# Side-chain changes in an antibody Fv designed against glutaredoxin

The target was a glutaredoxin from the Terrabacteria group.

Target sequence: MDNLKLYVSTVCPFCKKVERFIKKNNIEGIEITNIDFNSDARDVLVEKGGKKQVPALDLGNKIMYESDDIIDFLGNRE

Starting heavy and light chains, each numbered sequentially: VH: QVQLVQSGAEVKKPGASVKVSCKASGYDFLVYAIHWVRQAPGQGLEWMGRILPINDNTKYAPRLQDRVTMTRDTSTSTVYMELSSLRSEDTAVYYCARKYSTGGTEGIVWGQGTTVTVSS VL: DVVMTQSPLSLPVTLGQPASISCKSSQSVVDDYGITSLNWFQQRPGQSPRRLIYKASNRDSGVPDRFSGSGSGTDFTLKISRVEAEDVGVYYCMQLQLTSLTFGQGTRLEIK

Co-folded model of the target and the binder:
Amino acid sequence: MDNLKLYVSTVCPFCKKVERFIKKNNIEGIEITNIDFNSDARDVLVEKGGKKQVPALDLGNKIMYESDDIIDFLGNRE
Amino acid sequence: QVQLVQSGAEVKKPGASVKVSCKASGYDFLVYAIHWVRQAPGQGLEWMGRILPINDNTKYAPRLQDRVTMTRDTSTSTVYMELSSLRSEDTAVYYCARKYSTGGTEGIVWGQGTTVTVSS
Amino acid sequence: DVVMTQSPLSLPVTLGQPASISCKSSQSVVDDYGITSLNWFQQRPGQSPRRLIYKASNRDSGVPDRFSGSGSGTDFTLKISRVEAEDVGVYYCMQLQLTSLTFGQGTRLEIK
């Protein structure tokens, strides 16, 4: 099963909010990638989503950018 | 540019239903929640609920959950708010809204508002 | 759910004098990483709300510097250093970070 990707950066309080939600709720299937240390991932994010904004959830064919919307989505998958 | 354009004013009788539309443009409709907020004359703002269009996930304010339904039409990038069993106290301006954040900045885009008048 | 309580609800002010509006949240609006999603809005009759302050203390573009926001945790304050006639309206605090939008009751600022 392919994982969803969550793009984060090192100094990113909204990223930590999403990560805390994932941990607290034992949400599985999320690959977390820090774009500060992975320029290929950063380039993919900009190419797919049109901007270098984090946190960002890669849904395969779309990027979801708002942390609260990401939390809503992850908490209500299926 | 992000825009939310709402349907026109409605006049309804008690016991009827109203369905207000909100058409989104200038962004990817599926991946941003749209919220509904109303304001009765001389009153504060009341959050009614929100819908996330990609998966049709909704959350409603507890006071309204028995009477409110939010839906979307992805082909027209439009969300709808339907309020049933209308009462005179439902007379209000109804707004749709979208939250955003960019580079540590956050904000909200409002629709122009839809006046719903409930009178006998 | 978070409850936002504003005081005062009615605020008559003399032109040129300072004004202060309090907003208290039933739960901390500051997360583990220091993000405060507390906003202040101004609304004139028949208009959509206009944002003044975001993240508790940051003025939005085009907002005069006589407006300032402060506070942390559960207690927040909007100040107007010298009230002008154009400042008449209703002021709301609003929480954006939760999965909903939560508003204070509003504070009506009037010139007395």
């Amino acid at each position: 099963m392919d994982n969803l990707k969550l793009y984060v950066s090192t100094v990113c309080p909204f990223c930590k909010k999403v990560e805390r939600f994932i941990k607290k709720n034992n949400i599985e299937g999320i690959e977390i990638t820090n774009i500060d240390f992975n320029s290929d991932a950063r380039d993919v994010l900009v190419e797919k989503g049109g901007k270098k904004q984090v946190p960002a959830l890669d849904l395969g064919n779309k990027i979801m950018y708002e942390s609260d919307d990401i939390i809503d989505f992850l908490g209500n998958r299926e | 540019q992000v825009q939310l354009v709402q349907s026109g004013a409605e006049v309804k009788k008690p016991g009827a239903s109203v369905k207000v539309s909100c058409k989104a443009s200038g962004y990817d409709f599926l991946v941003y929640a749209i919220h509904w907020v109303r304001q009765a004359p001389g009153q504060g703002l009341e959050w009614m609920g929100r819908i996330l269009p990609i998966n049709d996930n909704t959350k409603y304010a507890p006071r309204l959950q028995d009477r409110v339904t939010m839906t979307r039409d992805t082909s027209t990038s439009t969300v709808y708010m339907e309020l049933s069993s209308l009462r005179s106290e439902d007379t209000a301006v109804y707004y749709c809204a979208r939250k955003y954040s960019t580079g540590g900045t956050e904000g909200i885009v409002w629709g122009q508002g839809t006046t719903v008048t409930v009178s006998s | 759910d978070v409850v936002m309580t504003q005081s005062p609800l009615s605020l008559p002010v003399t032109l040129g004098q300072p004004a202060s509006i309090s907003c208290k949240s039933s739960q901390s609006v500051v997360d583990d990483y220091g993000i405060t999603s507390l906003n202040w809005f101004q609304q004139r009759p028949g208009q959509s709300p206009r944002r003044l302050i975001y993240k508790a203390s940051n003025r939005d573009s085009g907002v005069p510097d006589r407006f300032s926001g402060s506070g942390s945790g559960t207690d927040f304050t909007l100040k107007i250093s010298r009230v002008e006639a154009e400042d008449v309206g209703v002021y709301y605090c609003m929480q954006l970070q939760l999965t909903s939008l939560t508003f204070g009751q509003g504070t009506r600022l009037e010139i007395k």

Every effect reported here rests on a computed assessment of a predicted interface, so neither structures nor outcomes were measured.

## Light D31Q and light Y33D

The first variant combined light D31Q and Y33D in CDR-L1, and predicted affinity decreased relative to the starting design, which remained the reference. Light Y33 had rested against target K16, while light D31 had grazed target K17. The variant could not be placed reliably on the target, so no new contacts were available to explain the loss.

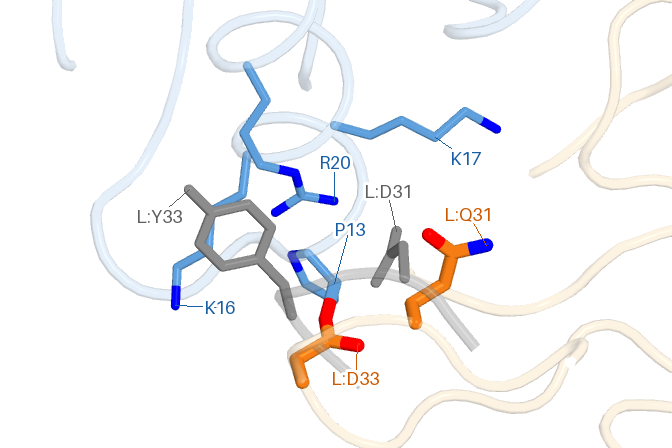
Light Y33D and D31Q are shown near target P13, K16, K17 and R20, with old side chains gray, new ones orange and target residues blue. Only one of the repeated predictions is pictured each time, with dashes for its possible hydrogen bonds; a bond that most other predictions lack is treated as absent in the text.

## Heavy D28K and light D31N

Pairing heavy D28K with light D31N had a strongly negative predicted effect. Heavy D28, in CDR-H1, had formed a salt bridge with target K62, which a lysine might instead repel. However, the variant's binding geometry was uncertain, and the light-chain change could also have contributed.

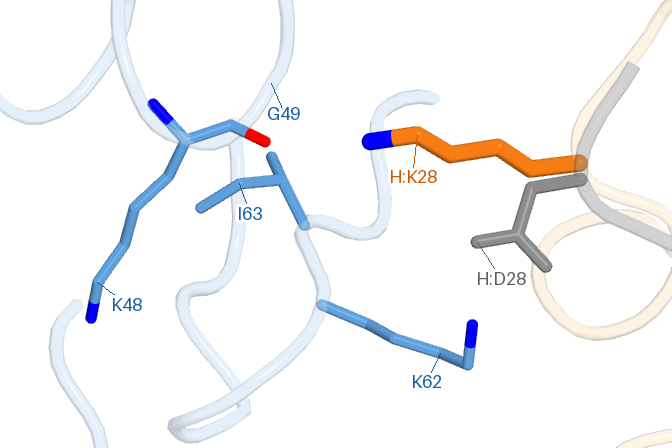
Heavy D28K is overlaid on the reference pose beside target K48, G49, K62 and I63.

## Light L96F

Light L96F, in CDR-L3, left predicted affinity essentially unchanged. The leucine had only brushed target D68, and the phenylalanine found no lasting partner, so its larger hydrophobic surface apparently went unused.

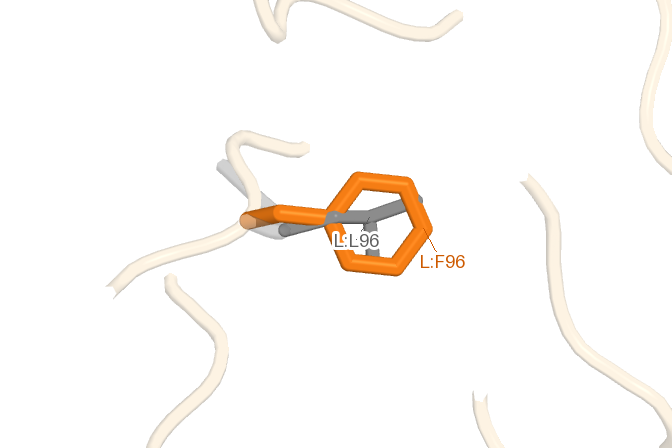
Light L96F is shown with no target residue close enough to draw.

## Light L96Y

The predicted effect of light L96Y was neutral. Although tyrosine offered a hydroxyl for hydrogen bonding, it made no consistent contact in place of the leucine's marginal one with target D68.

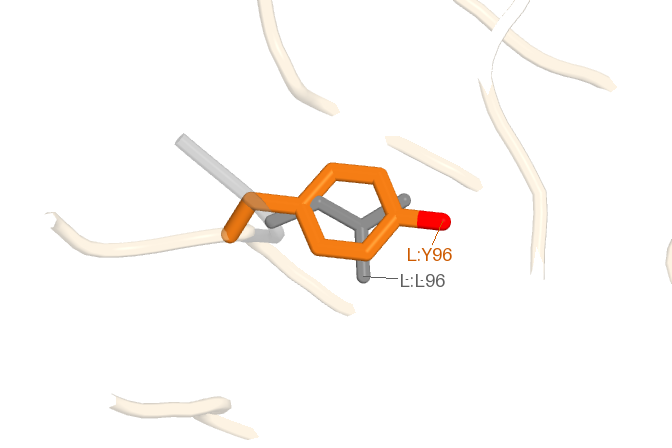
Light L96Y is shown without target residues, none being near enough.

## Heavy D28Q

With heavy D28Q, predicted affinity stayed about the same. The salt bridge and packing with target K62 gave way to a glancing contact, suggesting that the charge pair was dispensable when a polar side chain remained.

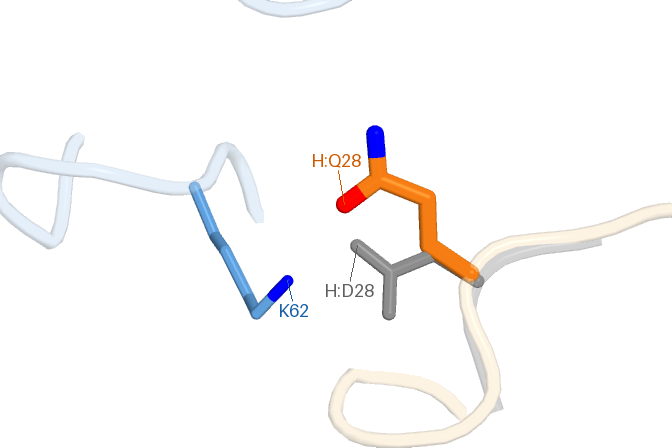
Heavy D28Q is shown beside target K62.

## Light S37R

Light S37R, in CDR-L1, had little predicted effect. Serine had made no persistent target contact, whereas the longer arginine formed a salt bridge with target D68. It also approached the positive target K17, so attraction and repulsion may have cancelled.

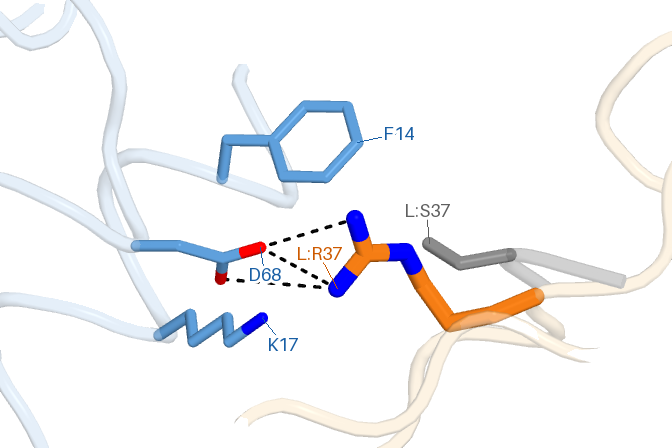
Light S37R is shown with target F14, K17 and D68.

## Heavy L52F and heavy K99R

When heavy L52F in CDR-H2 was combined with heavy K99R in CDR-H3, predicted affinity increased greatly, and the variant became the reference. Phenylalanine kept the leucine's contacts with the hydrophobic target residues M64 and F73 and extended to target D69 and D72. Lysine had formed a salt bridge with target D68; arginine lay against that residue and paired with target D69 instead. A broad ring and a guanidinium group plausibly suited this mixed hydrophobic and acidic surface, although the variant did not separate their contributions.

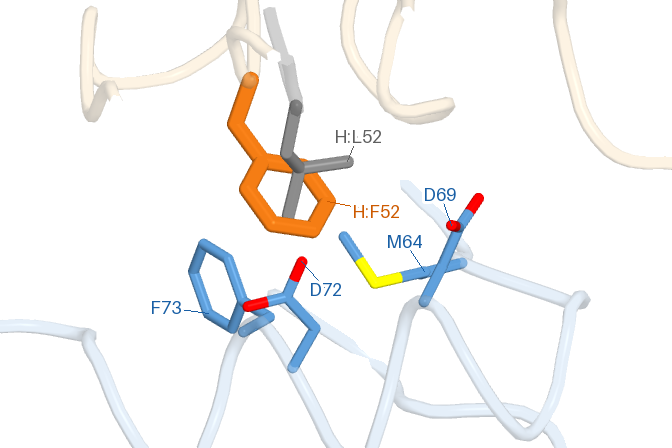
Heavy L52F is shown among target M64, D69, D72 and F73.

## Heavy R99E

The charge reversal heavy R99E sharply decreased predicted affinity. The salt bridge to target D69 disappeared, and the glutamate sat near three acidic target residues, E66, D68 and D69. Repulsion from this cluster was the likely cause. Light T99 also lost a hydrogen bond to target D72.

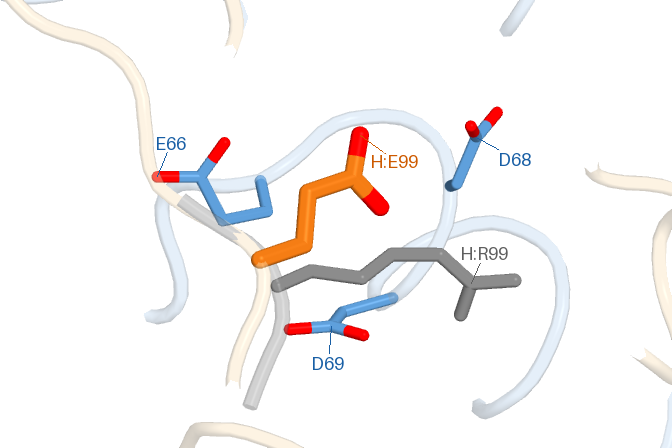
Heavy R99E is shown with target E66, D68 and D69.

## Heavy D28L

For heavy D28L, the predicted effect was negative. Leucine still lay against target K62 but could not form the salt bridge. Because glutamine had given up that bridge without penalty in the earlier reference, the cost may have come from placing a nonpolar group beside the charged lysine.

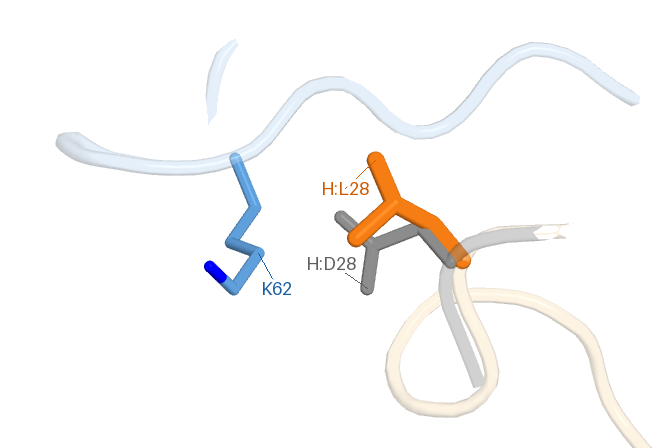
Heavy D28L is shown next to target K62.

## Light Y33A

Light Y33A made no appreciable difference to predicted affinity. In this reference the tyrosine touched target P13, K16 and R20, whereas alanine touched target K16 and K17. Neighbors may have compensated for the missing ring: light D31 settled against target K17, and light D32 gained a backbone hydrogen bond with target R20.

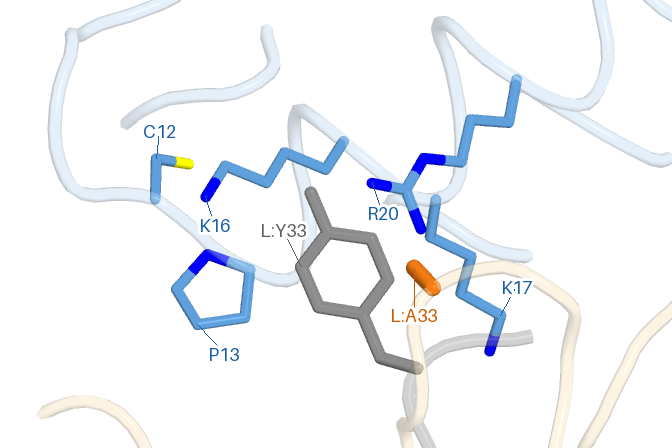
Light Y33A is shown with target C12, P13, K16, K17 and R20.

## Heavy F52L and heavy Y100F

The reversion heavy F52L, together with heavy Y100F in CDR-H3, produced a large decrease in predicted affinity. Leucine retained contact with target M64, D69 and F73 but not D72, and heavy N57 lost its hydrogen bond to the backbone of target N76. Either ring at heavy position 100 only skimmed target E66. The contacts therefore pointed toward the reversion, without isolating it.

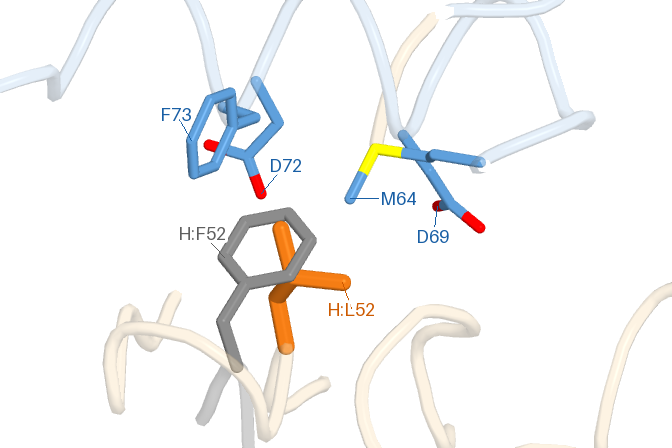
Heavy F52L is shown with target M64, D69, D72 and F73.

## Heavy R99K and light T99I

Heavy R99K and light T99I together had a negative predicted effect. Lysine paired with target D68, replacing the arginine's bridge to target D69. In CDR-L3, isoleucine still touched target D72 but lacked the hydroxyl through which threonine had bonded to it. Either loss could have mattered.

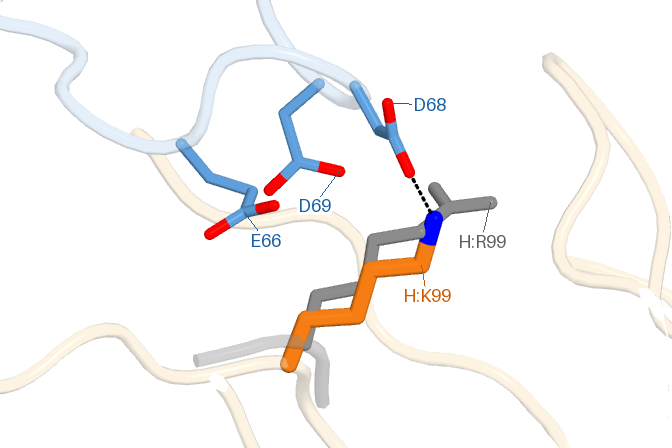
Heavy R99K is shown near target E66, D68 and D69.

## Light D31I

Predicted affinity increased with light D31I, and this change was carried into the reference. Aspartate had made only faint contact with target K17, whereas isoleucine packed against target F14. Covering that aromatic ring with a branched hydrophobic side chain probably accounted for some of the gain. In addition, light D32 reached target K16, light Y33 reached target C12, and heavy R99 added a salt bridge to target D68.

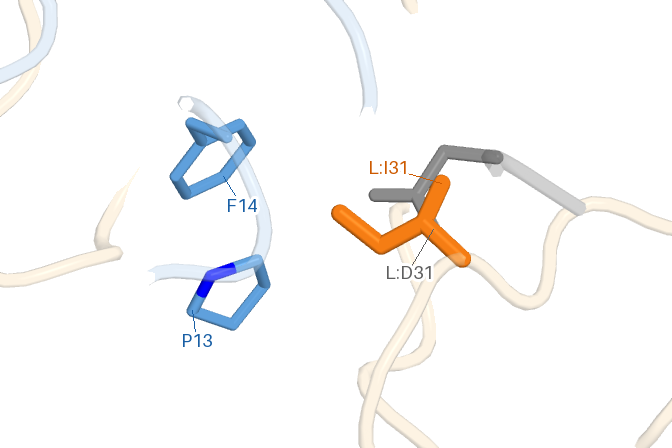
Light D31I is shown near target P13 and F14, with the previous binder overlaid on the new pose.

## Heavy L30I and light Y33E

Combining heavy L30I in CDR-H1 with light Y33E decreased predicted affinity. The isoleucine made fuller contact with target K62 than leucine had. Light Y33, however, had by now covered target V11, C12 and P13, and glutamate left these for a marginal contact with target R20. A carboxylate may have been poorly suited to that largely nonpolar patch, though neither change was tested alone.

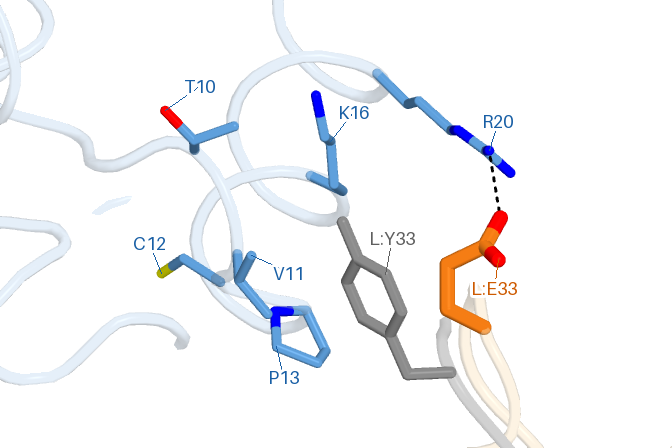
Light Y33E is shown with target T10, V11, C12, P13, K16 and R20.

## Heavy Y32H

The predicted effect of heavy Y32H, in CDR-H1, was strongly negative. Histidine preserved the packing against target E66 and even formed a hydrogen bond to target D69. Meanwhile, heavy A33 lost its backbone hydrogen bond with target D69, heavy V31 its contact with target I63, and heavy R99 its bridge to target D68. Tyrosine may thus have supported a surrounding arrangement worth more than the new contacts.

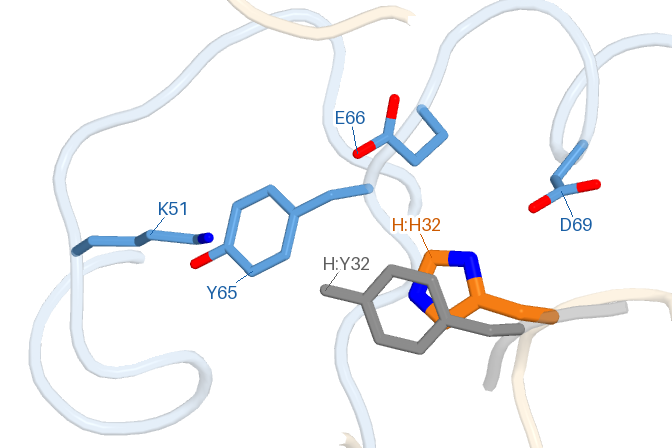
Heavy Y32H is shown among target K51, Y65, E66 and D69.

## Heavy F52L and light Q97M

Predicted affinity decreased steeply when heavy F52L was paired with light Q97M. Leucine lost the ring's contacts with target D69 and D72. The hydrogen bonds from heavy N57 and K59 to target N76 also disappeared, as did the bridge from heavy R99 to target D69. In CDR-L3, methionine, like glutamine, scarcely reached target D68. Two large losses now shared heavy F52L, strengthening the inference that the ring mattered.

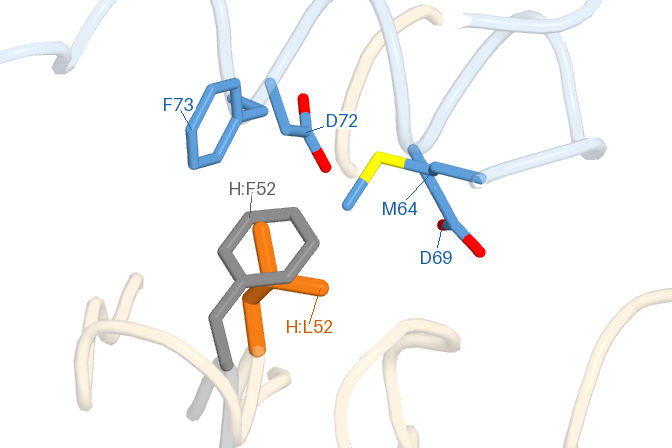
Heavy F52L is shown beside target M64, D69, D72 and F73.

## Light T99S

Light T99S was roughly neutral for predicted affinity. Serine maintained the threonine's contact with target D72, so the methyl group appeared unnecessary. Heavy K59 lost its hydrogen bond to target N76, and heavy R99 its bridge to target D68, at no evident cost.

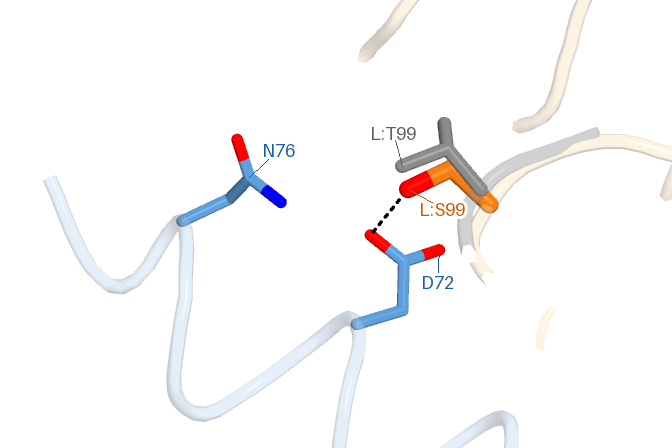
Light T99S is shown with target D72 and N76.

## Light L98G

Light L98G, in CDR-L3, had a positive predicted effect and was retained. Leucine had made only slight contact with target D68 and I71, whereas glycine formed a backbone hydrogen bond with target D68. Neighboring light Q97 gained a hydrogen bond to target K17, and heavy L30 settled against target K62. Removing the side chain may have given the loop the room or flexibility to approach more closely.

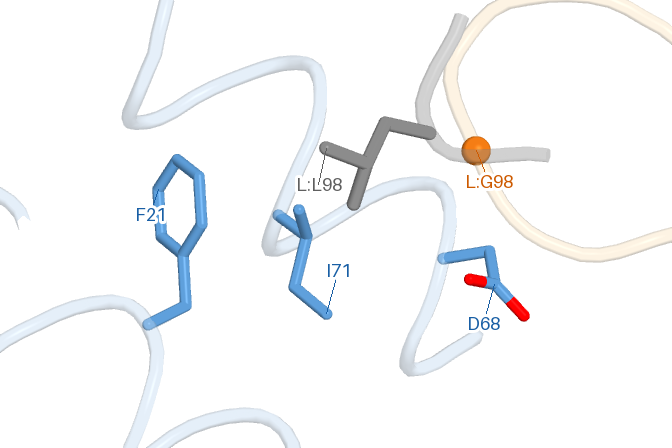
Light L98G is shown near target F21, D68 and I71.

## The resulting design

The best design carried heavy L52F, heavy K99R, light D31I and light L98G. Its interface was modelled with confidence, and its predicted affinity was far above that of the starting design.

Final sequences: VH: QVQLVQSGAEVKKPGASVKVSCKASGYDFLVYAIHWVRQAPGQGLEWMGRIFPINDNTKYAPRLQDRVTMTRDTSTSTVYMELSSLRSEDTAVYYCARRYSTGGTEGIVWGQGTTVTVSS VL: DVVMTQSPLSLPVTLGQPASISCKSSQSVVIDYGITSLNWFQQRPGQSPRRLIYKASNRDSGVPDRFSGSGSGTDFTLKISRVEAEDVGVYYCMQLQGTSLTFGQGTRLEIK

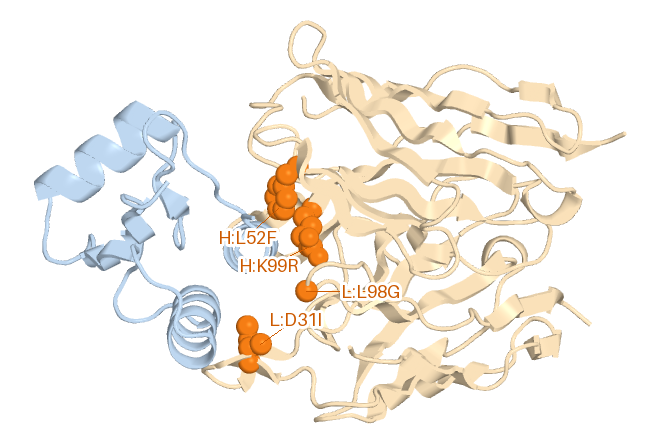
The final complex is shown with the target pale blue, the binder pale orange and side chains differing from the start as orange spheres.

## What the predictions favored

On the heavy chain, the predictions favored phenylalanine at position 52, spanning target M64, D69, D72 and F73, together with arginine at 99 beside the acidic target residues E66, D68 and D69. Tyrosine was preferred to histidine at heavy position 32, next to the backbone bond between heavy A33 and target D69. Heavy position 28, facing target K62, accepted aspartate or the neutral but polar glutamine.

On the light chain, they favored hydrophobic isoleucine at position 31 against target P13 and F14, and glycine at 98 for a backbone bond with target D68. Light position 33 tolerated alanine, 37 arginine, 96 aromatic rings and 99 serine, all without gain.

The clearest changes to avoid, each predicted to weaken binding on its own, were glutamate at heavy 99, histidine at heavy 32 and leucine at heavy 28. Leucine at heavy 52, lysine at heavy 28 and acidic residues at light 33 also appeared unfavorable, although that evidence came only from paired changes.